# Side-chain substitutions in a minibinder against a transposase zinc finger

A site built largely from loops poses a mixed chemical problem: apolar side chains, backbone amides and charged groups lie side by side, and a binder must compensate for the water it displaces from each. The target here was the zinc finger of transposase IS204/IS1001/IS1096/IS1165 from Brevibacterium antiquum, and the binder was an 87-residue minibinder that met it with two helices. All structures and binding effects described here were computed, and none was measured in an experiment.

Target sequence: MSKPIFSIPDLTTFARLDTLDLTCIGQHITAHKAVLKCRPNTADDRCRRCGGHGDIRDTVLRRLAHEPFGHRPTTLHIRLHRYKCIECGHVWRQDPTNAAPIRATISRAGVNWALCARVIDQDTVSVIADKLAVSRHTANSAVRD

Starting binder sequence: NLVTRESLRRAFREMERRFFEASDAYDRYMEARERYERAEDGEEGERLAREAERARRRYERAKARLLRARREFDELIERLLREARAR

Backbone model:
Amino acid sequence: MSKPIFSIPDLTTFARLDTLDLTCIGQHITAHKAVLKCRPNTADDRCRRCGGHGDIRDTVLRRLAHEPFGHRPTTLHIRLHRYKCIECGHVWRQDPTNAAPIRATISRAGVNWALCARVIDQDTVSVIADKLAVSRHTANSAVRD
Amino acid sequence: NLVTRESLRRAFREMERRFFEASDAYDRYMEARERYERAEDGEEGERLAREAERARRRYERAKARLLRARREFDELIERLLREARAR
């Protein structure tokens, strides 16, 4: 009899990372918080100047607040590649904007969640900020529009 | 028009309920998996494997129910938006 294997579940669809063009590649979940390590699905490895192939130079991390995992405030750690074109030498970073605007601190899914909590459940901005573990300013910006 | 505030609130709360159930089922599966992985081979290990398999199935079913509730909520939102644009 072969021994059964019980894998850690893939949280990509469970956490709606697929809607952000992300795949879950790691997780750290405690009683109080969740951290999901992700990568973009779109490689973005073609040079916008000349169309040539980009080689990976290095990686950077982008951190975003996200919709909660159950009662747990959740943070995304997104691994982003930086590329250099093999033809013309242009350097660019993998585009993260499917997950959030360039300067945002909360994912597009976190914004949508906050809006639903505000509009449908009539949660206050303060309650939303607590549930997301973000500043009141961040929560207010997410629901103002 | 059939999309009402009450129907939208009901669908949202159903989606939330399914999400908490799936999150709880995830936790129970992870606990059962860890117990199985620590167990030595034998009768106890086989019992813990059966428990982990049951917990895995509960999680998968809870996740499927959540995904369906999300689709239903999303469909209501899309209908509401179409109704708003038609005015």

Each trial was made from, and compared with, the parent sequence, meaning the best design up to that point. Substitutions were always in the binder.

## Contacts with the target's helices and N-terminal loop

In trial 1, Arg13 to Phe in helix 1 greatly reduced predicted binding. The arginine had formed a salt bridge with target Asp121, which a phenyl ring cannot do. Loss of that pairing was a plausible cause, although the variant could not be placed reliably on the target.

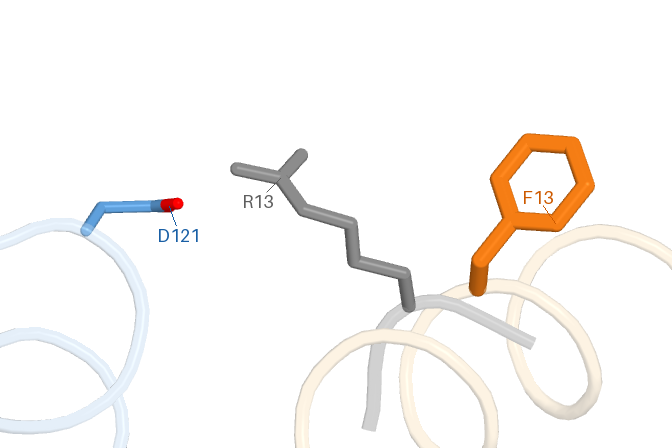
Arg13 to Phe beside target Asp121, with the old side chain in gray, the new one in orange and the target in blue. Dashes in these pictures mark polar contacts in a single prediction; a bond that most other predictions lack is treated as absent in the text.

Trial 2 combined Ala52 to Glu with Tyr59 to Arg in helix 2, and predicted binding was sharply reduced. Ala52 had rested against target Phe6, and Tyr59 against target Pro9 and Phe14. Charged groups probably suited these apolar surfaces poorly, but no dependable complex emerged and neither substitution was tested alone.

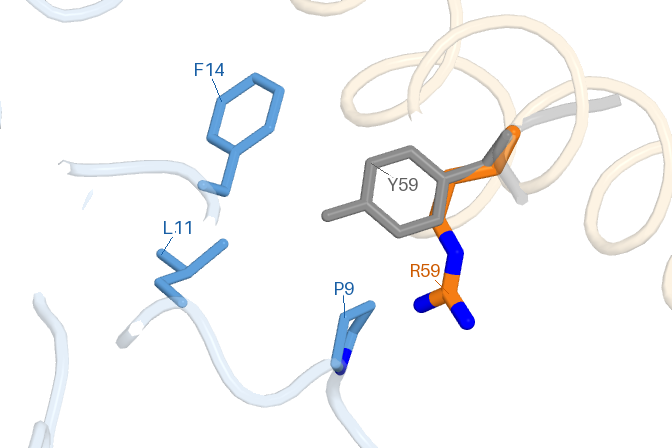
Tyr59 to Arg, laid onto the earlier design's pose, with target Pro9, Leu11 and Phe14.

Lys63 to Arg, in trial 3, left predicted binding essentially unchanged. The lysine had hydrogen-bonded from helix 2 to target Thr13, whereas the arginine only grazed Thr13 and Phe14, suggesting that the bond contributed little.

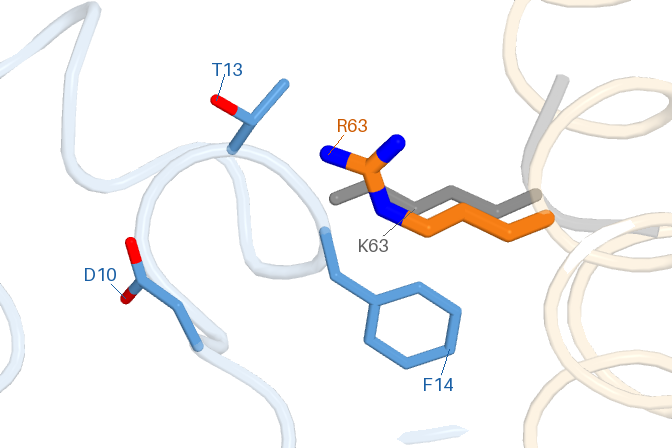
Lys63 to Arg near target Asp10, Thr13 and Phe14.

With Phe73 to Tyr in trial 4, predicted binding was greatly reduced. This helix 2 ring had lain against target Cys116 and Ile120. The variant's binding mode was uncertain, but the cost of burying a hydroxyl in an apolar contact could explain the result.

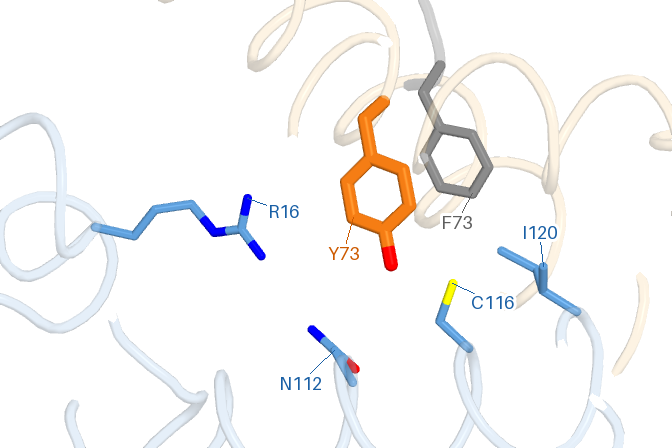
Phe73 to Tyr with target Arg16, Asn112, Cys116 and Ile120.

## Helix 1 and the target loop around Gly70

Trial 5 paired Arg5 to Gln with Phe20 to Arg and improved predicted binding. Arg5 had lacked a steady partner, while Gln5 brushed target Val119, Ile120 and Gln122. Phe20 had packed against target Gly70 and His71, which Arg20 touched only lightly in this model.

Elsewhere, binder Arg9 gained a salt bridge to target Asp121 and binder Phe12 reached target Ala117. Binder Glu16 exchanged its proximity to the like-charged Asp121 for a hydrogen bond to target Trp113. These neighbouring changes may have supplied the benefit, which could not be assigned to either substitution. Both were carried forward into the parent sequence.

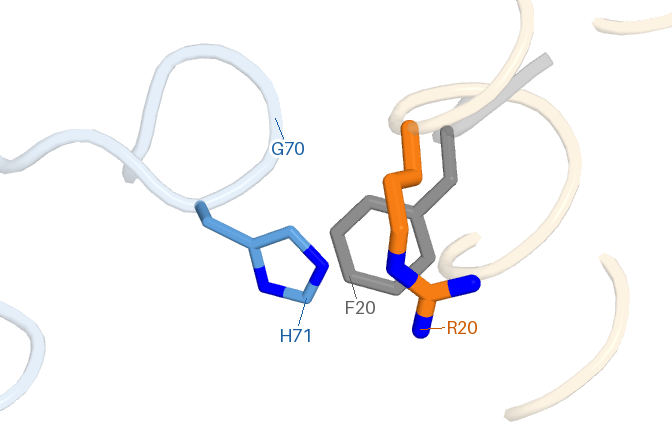
Phe20 to Arg beside target Gly70 and His71.

In trial 6, Phe19 to Asn improved predicted binding. The ring had contacted target Phe14, Phe69 and Gly70, whereas the small amide hydrogen-bonded to the backbone of target Pro68 and Gly70. Binder Glu16 also packed against target Trp113, and binder Lys63 bonded to target Thr13. Loops often leave backbone groups unpaired, and satisfying them was apparently worth more here than aromatic packing. Asn19 joined the parent sequence.

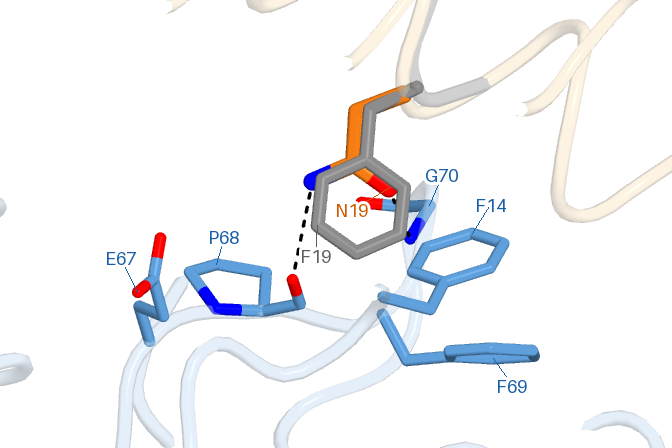
Phe19 to Asn with target Phe14 and the segment from Glu67 to Gly70.

## The two ends of the interface

Trial 7 tested Glu53 to Gln, and predicted binding was about the same. Both side chains lay against target Phe6 from helix 2, so the charge seemed dispensable. An added contact between binder Arg56 and that ring brought no evident benefit.

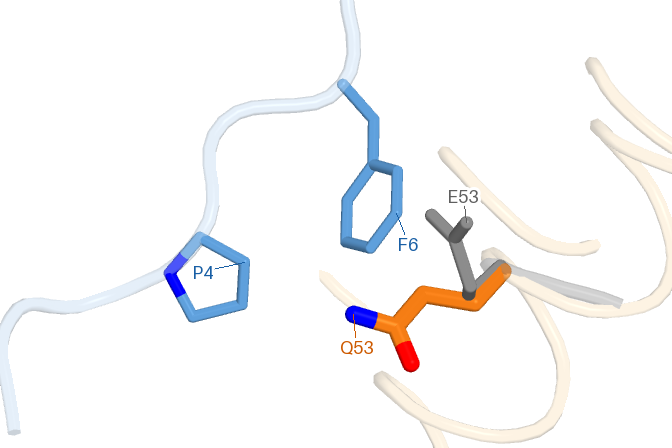
Glu53 to Gln near target Pro4 and Phe6.

Gln5 to Met, near the start of helix 1, left predicted binding effectively unchanged in trial 8. Methionine settled against target Ile120, replacing the glutamine's glancing contacts. The pairing was chemically reasonable but perhaps too peripheral to matter.

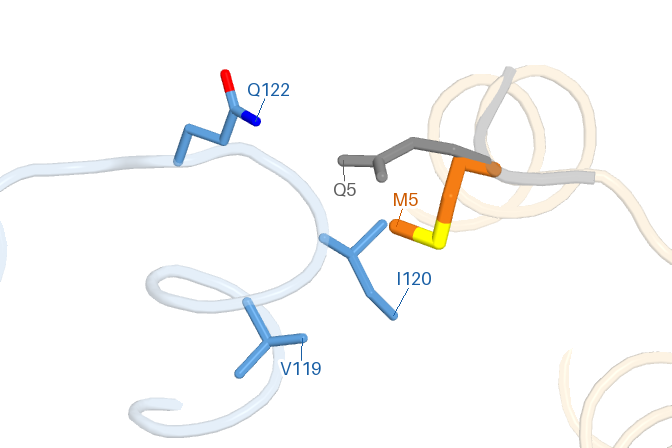
Gln5 to Met with target Val119, Ile120 and Gln122.

## The surfaces around target Pro9 and Phe69

Trial 9 introduced Ser23 to Arg and Tyr59 to Trp, which together reduced predicted binding. Ser23 had contacted target Phe69. The arginine kept that contact and bonded to the backbone of target Gly70, but brought its positive charge close to target Arg72. Trp59 added target Leu11 to the tyrosine's contacts with Pro9 and Phe14.

Binder Arg20 gained a hydrogen bond to target His71, but binder Lys63 and Arg70 lost theirs to target Thr13, and binder Glu16 no longer packed against target Trp113. Charge repulsion, crowding by the larger side chains, or both may have outweighed the new contacts.

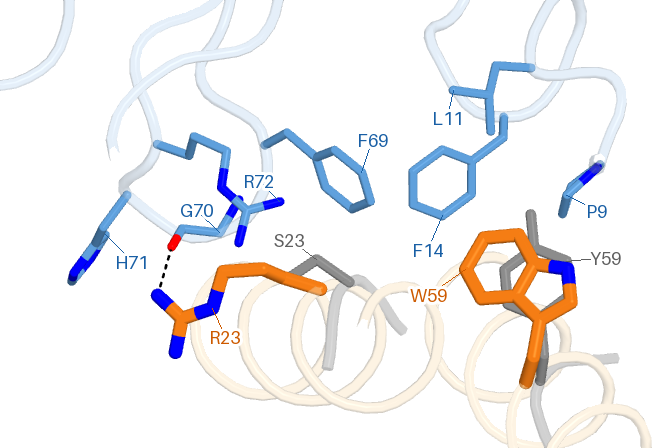
Ser23 to Arg and Tyr59 to Trp with target Pro9, Leu11, Phe14 and the segment from Phe69 to Arg72.

After Tyr29 to Phe in trial 10, predicted binding was essentially unchanged. This helix 1 ring stayed against target Phe6 and Pro9, although its hydrogen bond to the backbone of target Ser7 disappeared, as did the contact of binder Ala49 with Phe6. The hydroxyl therefore appeared optional.

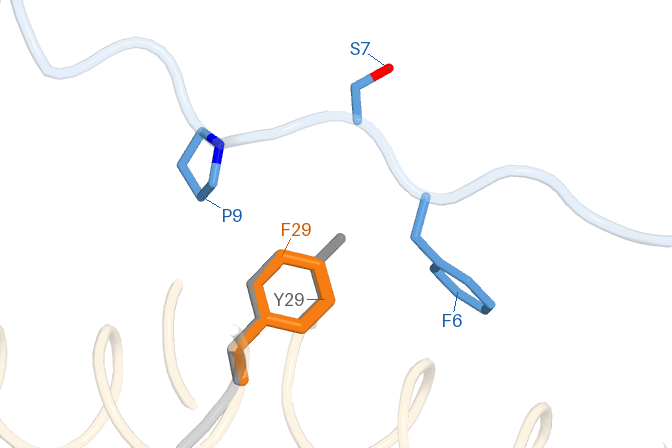
Tyr29 to Phe with target Phe6, Ser7 and Pro9.

Trial 11 combined Asn19 to Gln with Arg20 to Tyr and left predicted binding comparable to that of the parent sequence. Gln19 kept the backbone bond to target Gly70, lost the one to Pro68 and leaned on Phe14 and Phe69. Tyr20 covered target Gly70 and His71, as Arg20 did by this stage. Binder Phe12 gained target Ile120, while binder Glu16 left target Trp113 and approached Asp121. Gains and losses may have cancelled.

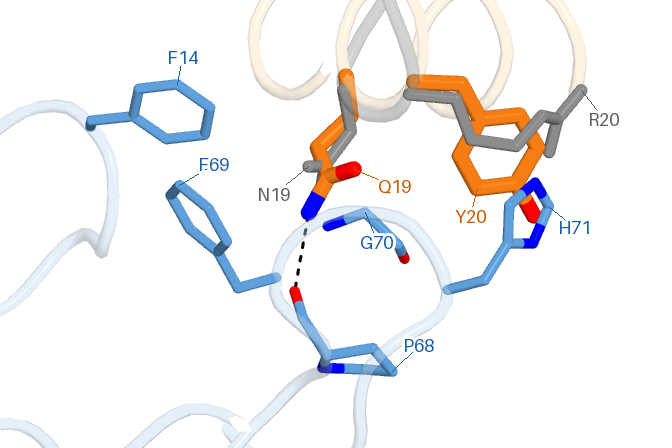
Asn19 to Gln and Arg20 to Tyr with target Phe14 and the segment from Pro68 to His71.

In trial 12, Arg9 to His together with Asn19 to Phe reduced predicted binding. His9 packed against target Ile120, where the parent's arginine had only skimmed Ile120 and Asp121. Phe19 returned to target Phe14 and Phe69 at the expense of the backbone hydrogen bonds, and binder Arg13, Glu16 and Arg20 each lost some packing. The result agreed with the preference for an amide seen in trial 6, although His9 may also have contributed.

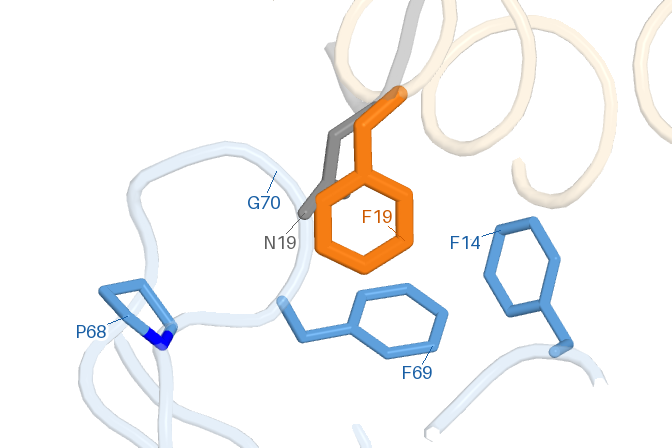
Asn19 to Phe with target Phe14, Pro68, Phe69 and Gly70.

## The target's N-terminal segment and the Asp121 region

Tyr36 to His and Arg70 to Gln, made together in trial 13, left predicted binding about the same. His36, in helix 1, retained contact with target Lys3, Pro4 and Phe6 but lacked the tyrosine's bond to the Pro4 backbone. Gln70, in helix 2, kept the backbone bond to target Phe14, lost that to Thr13 and removed a positive charge beside target Arg16. Among other shifts, binder Asn19 lost its bond to target Pro68, and the backbone of binder Ala39 gained one to Lys3. Relief of repulsion may have helped offset the lost bonds.

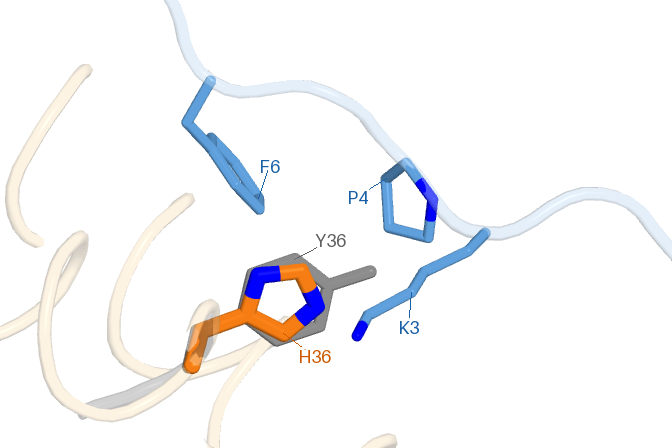
Tyr36 to His with target Lys3, Pro4 and Phe6.

Trial 14 paired Arg13 to Lys with Glu46 to Trp, and predicted binding was effectively unchanged. Lysine preserved the salt bridge to target Asp121, though not the arginine's packing. Trp46 reached target Pro4, whereas the glutamate had made no steady contact. Taken with trial 1, this suggested that positive charge was the main requirement at position 13.

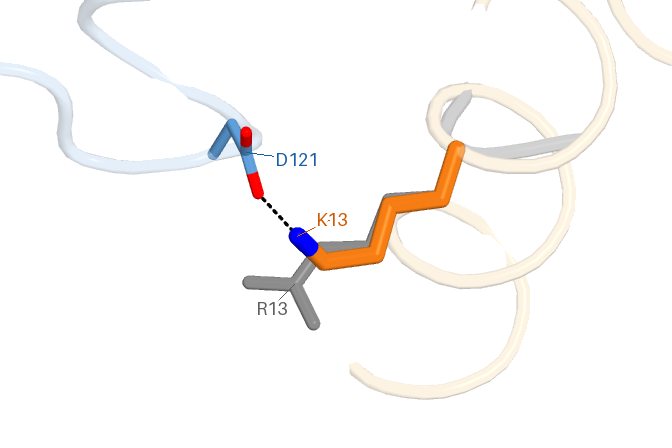
Arg13 to Lys beside target Asp121.

Leu66 to Phe in helix 2 had no appreciable effect on predicted binding in trial 15. Either side chain packed against target Phe14. Contacts were redistributed around it, with binder Asn19 reaching Phe14, binder Tyr59 leaving it and binder Lys63 losing its bond to target Thr13. The site seemed to accept either hydrophobic shape.

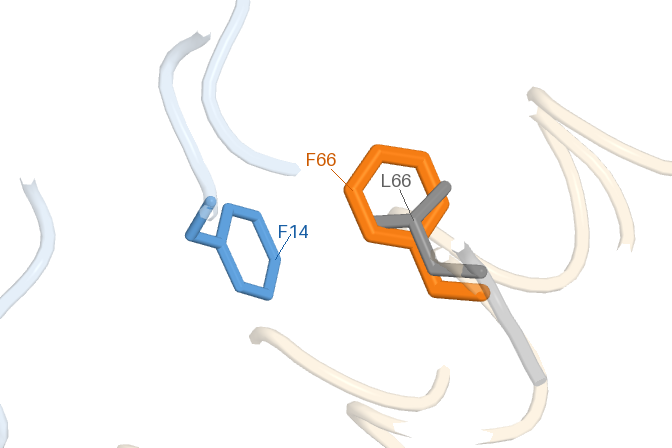
Leu66 to Phe beside target Phe14.

When trial 16 combined Tyr29 to Phe with Glu53 to Arg, predicted binding remained about level. Phe29 again kept its ring contacts without bonding to target Ser7, and Arg53 lay against target Phe6 as the glutamate had. Binder Arg56 bonded to the Ser7 backbone and touched target Pro9. Position 53 had thus tolerated negative, neutral and positive side chains.

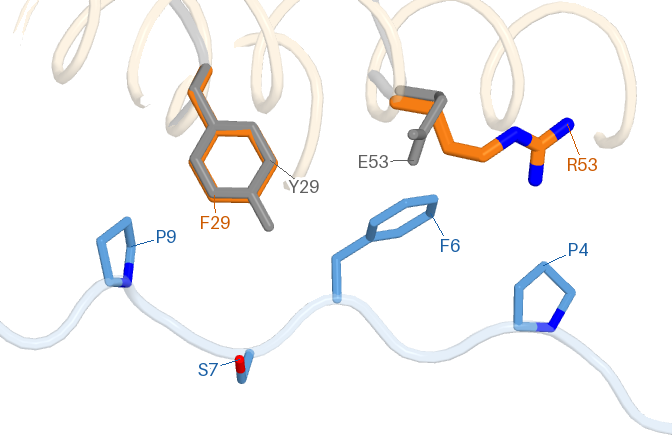
Tyr29 to Phe and Glu53 to Arg with target Pro4, Phe6, Ser7 and Pro9.

Trial 17 reversed a helix 1 charge, Glu16 to Lys, and predicted binding was essentially unchanged. The glutamate's hydrogen bond and packing with target Trp113 gave way to a salt bridge with target Asp121, but the lysine also lay near the like-charged target Lys131. The new attraction probably did no more than repay those costs.

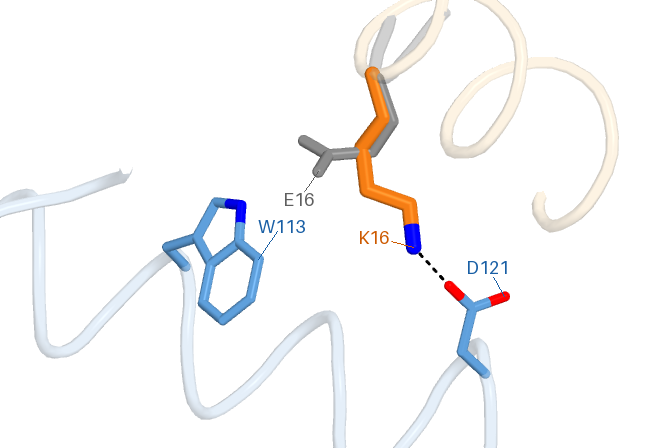
Glu16 to Lys with target Trp113 and Asp121.

## The interface as a whole

The best design overall came from trial 6. It carried Arg5 to Gln, Phe19 to Asn and Phe20 to Arg, with improved predicted binding over the start and a confidently modelled interface.

Final binder sequence: NLVTQESLRRAFREMERRNREASDAYDRYMEARERYERAEDGEEGERLAREAERARRRYERAKARLLRARREFDELIERLLREARAR

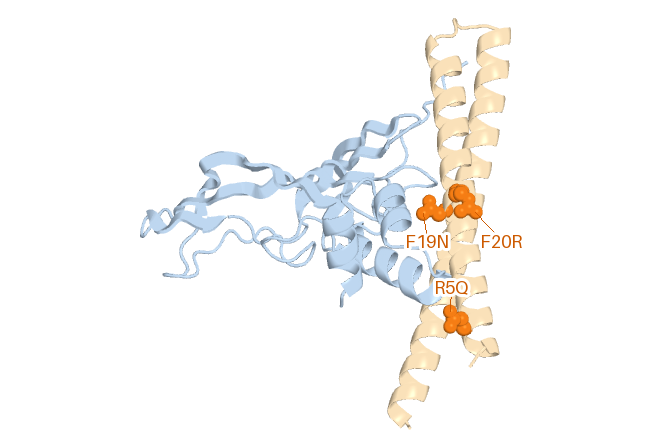
The final complex, with the target in pale blue, the binder in pale orange and side chains that differ from the start as orange spheres.

The predictions favored a binder that covered the target's apolar patches with apolar or aromatic side chains. Binder Phe12 and Phe73 met the helix bearing target Cys116, while binder Ala22, Tyr59 and Leu66 surrounded target Phe14. Binder Tyr29, Tyr36 and Ala52 lined target Phe6, and the hydroxyls of those two tyrosines appeared dispensable. Binder Tyr26 spanned target Pro9, Leu11, Ile29 and Phe69, and binder Asp27 paired with target Arg72, although neither position was varied.

Among polar contacts, the predictions favored a positive side chain at binder position 13, opposite target Asp121, and an amide at position 19, facing the target backbone around Gly70. They disfavored a hydroxyl on the ring at position 73, the combination of Glu52 and Arg59 over apolar surface, and the bulky pair of Arg23 and Trp59, which also set like charges together. Extra packing at the edges of the site brought no clear predicted gain.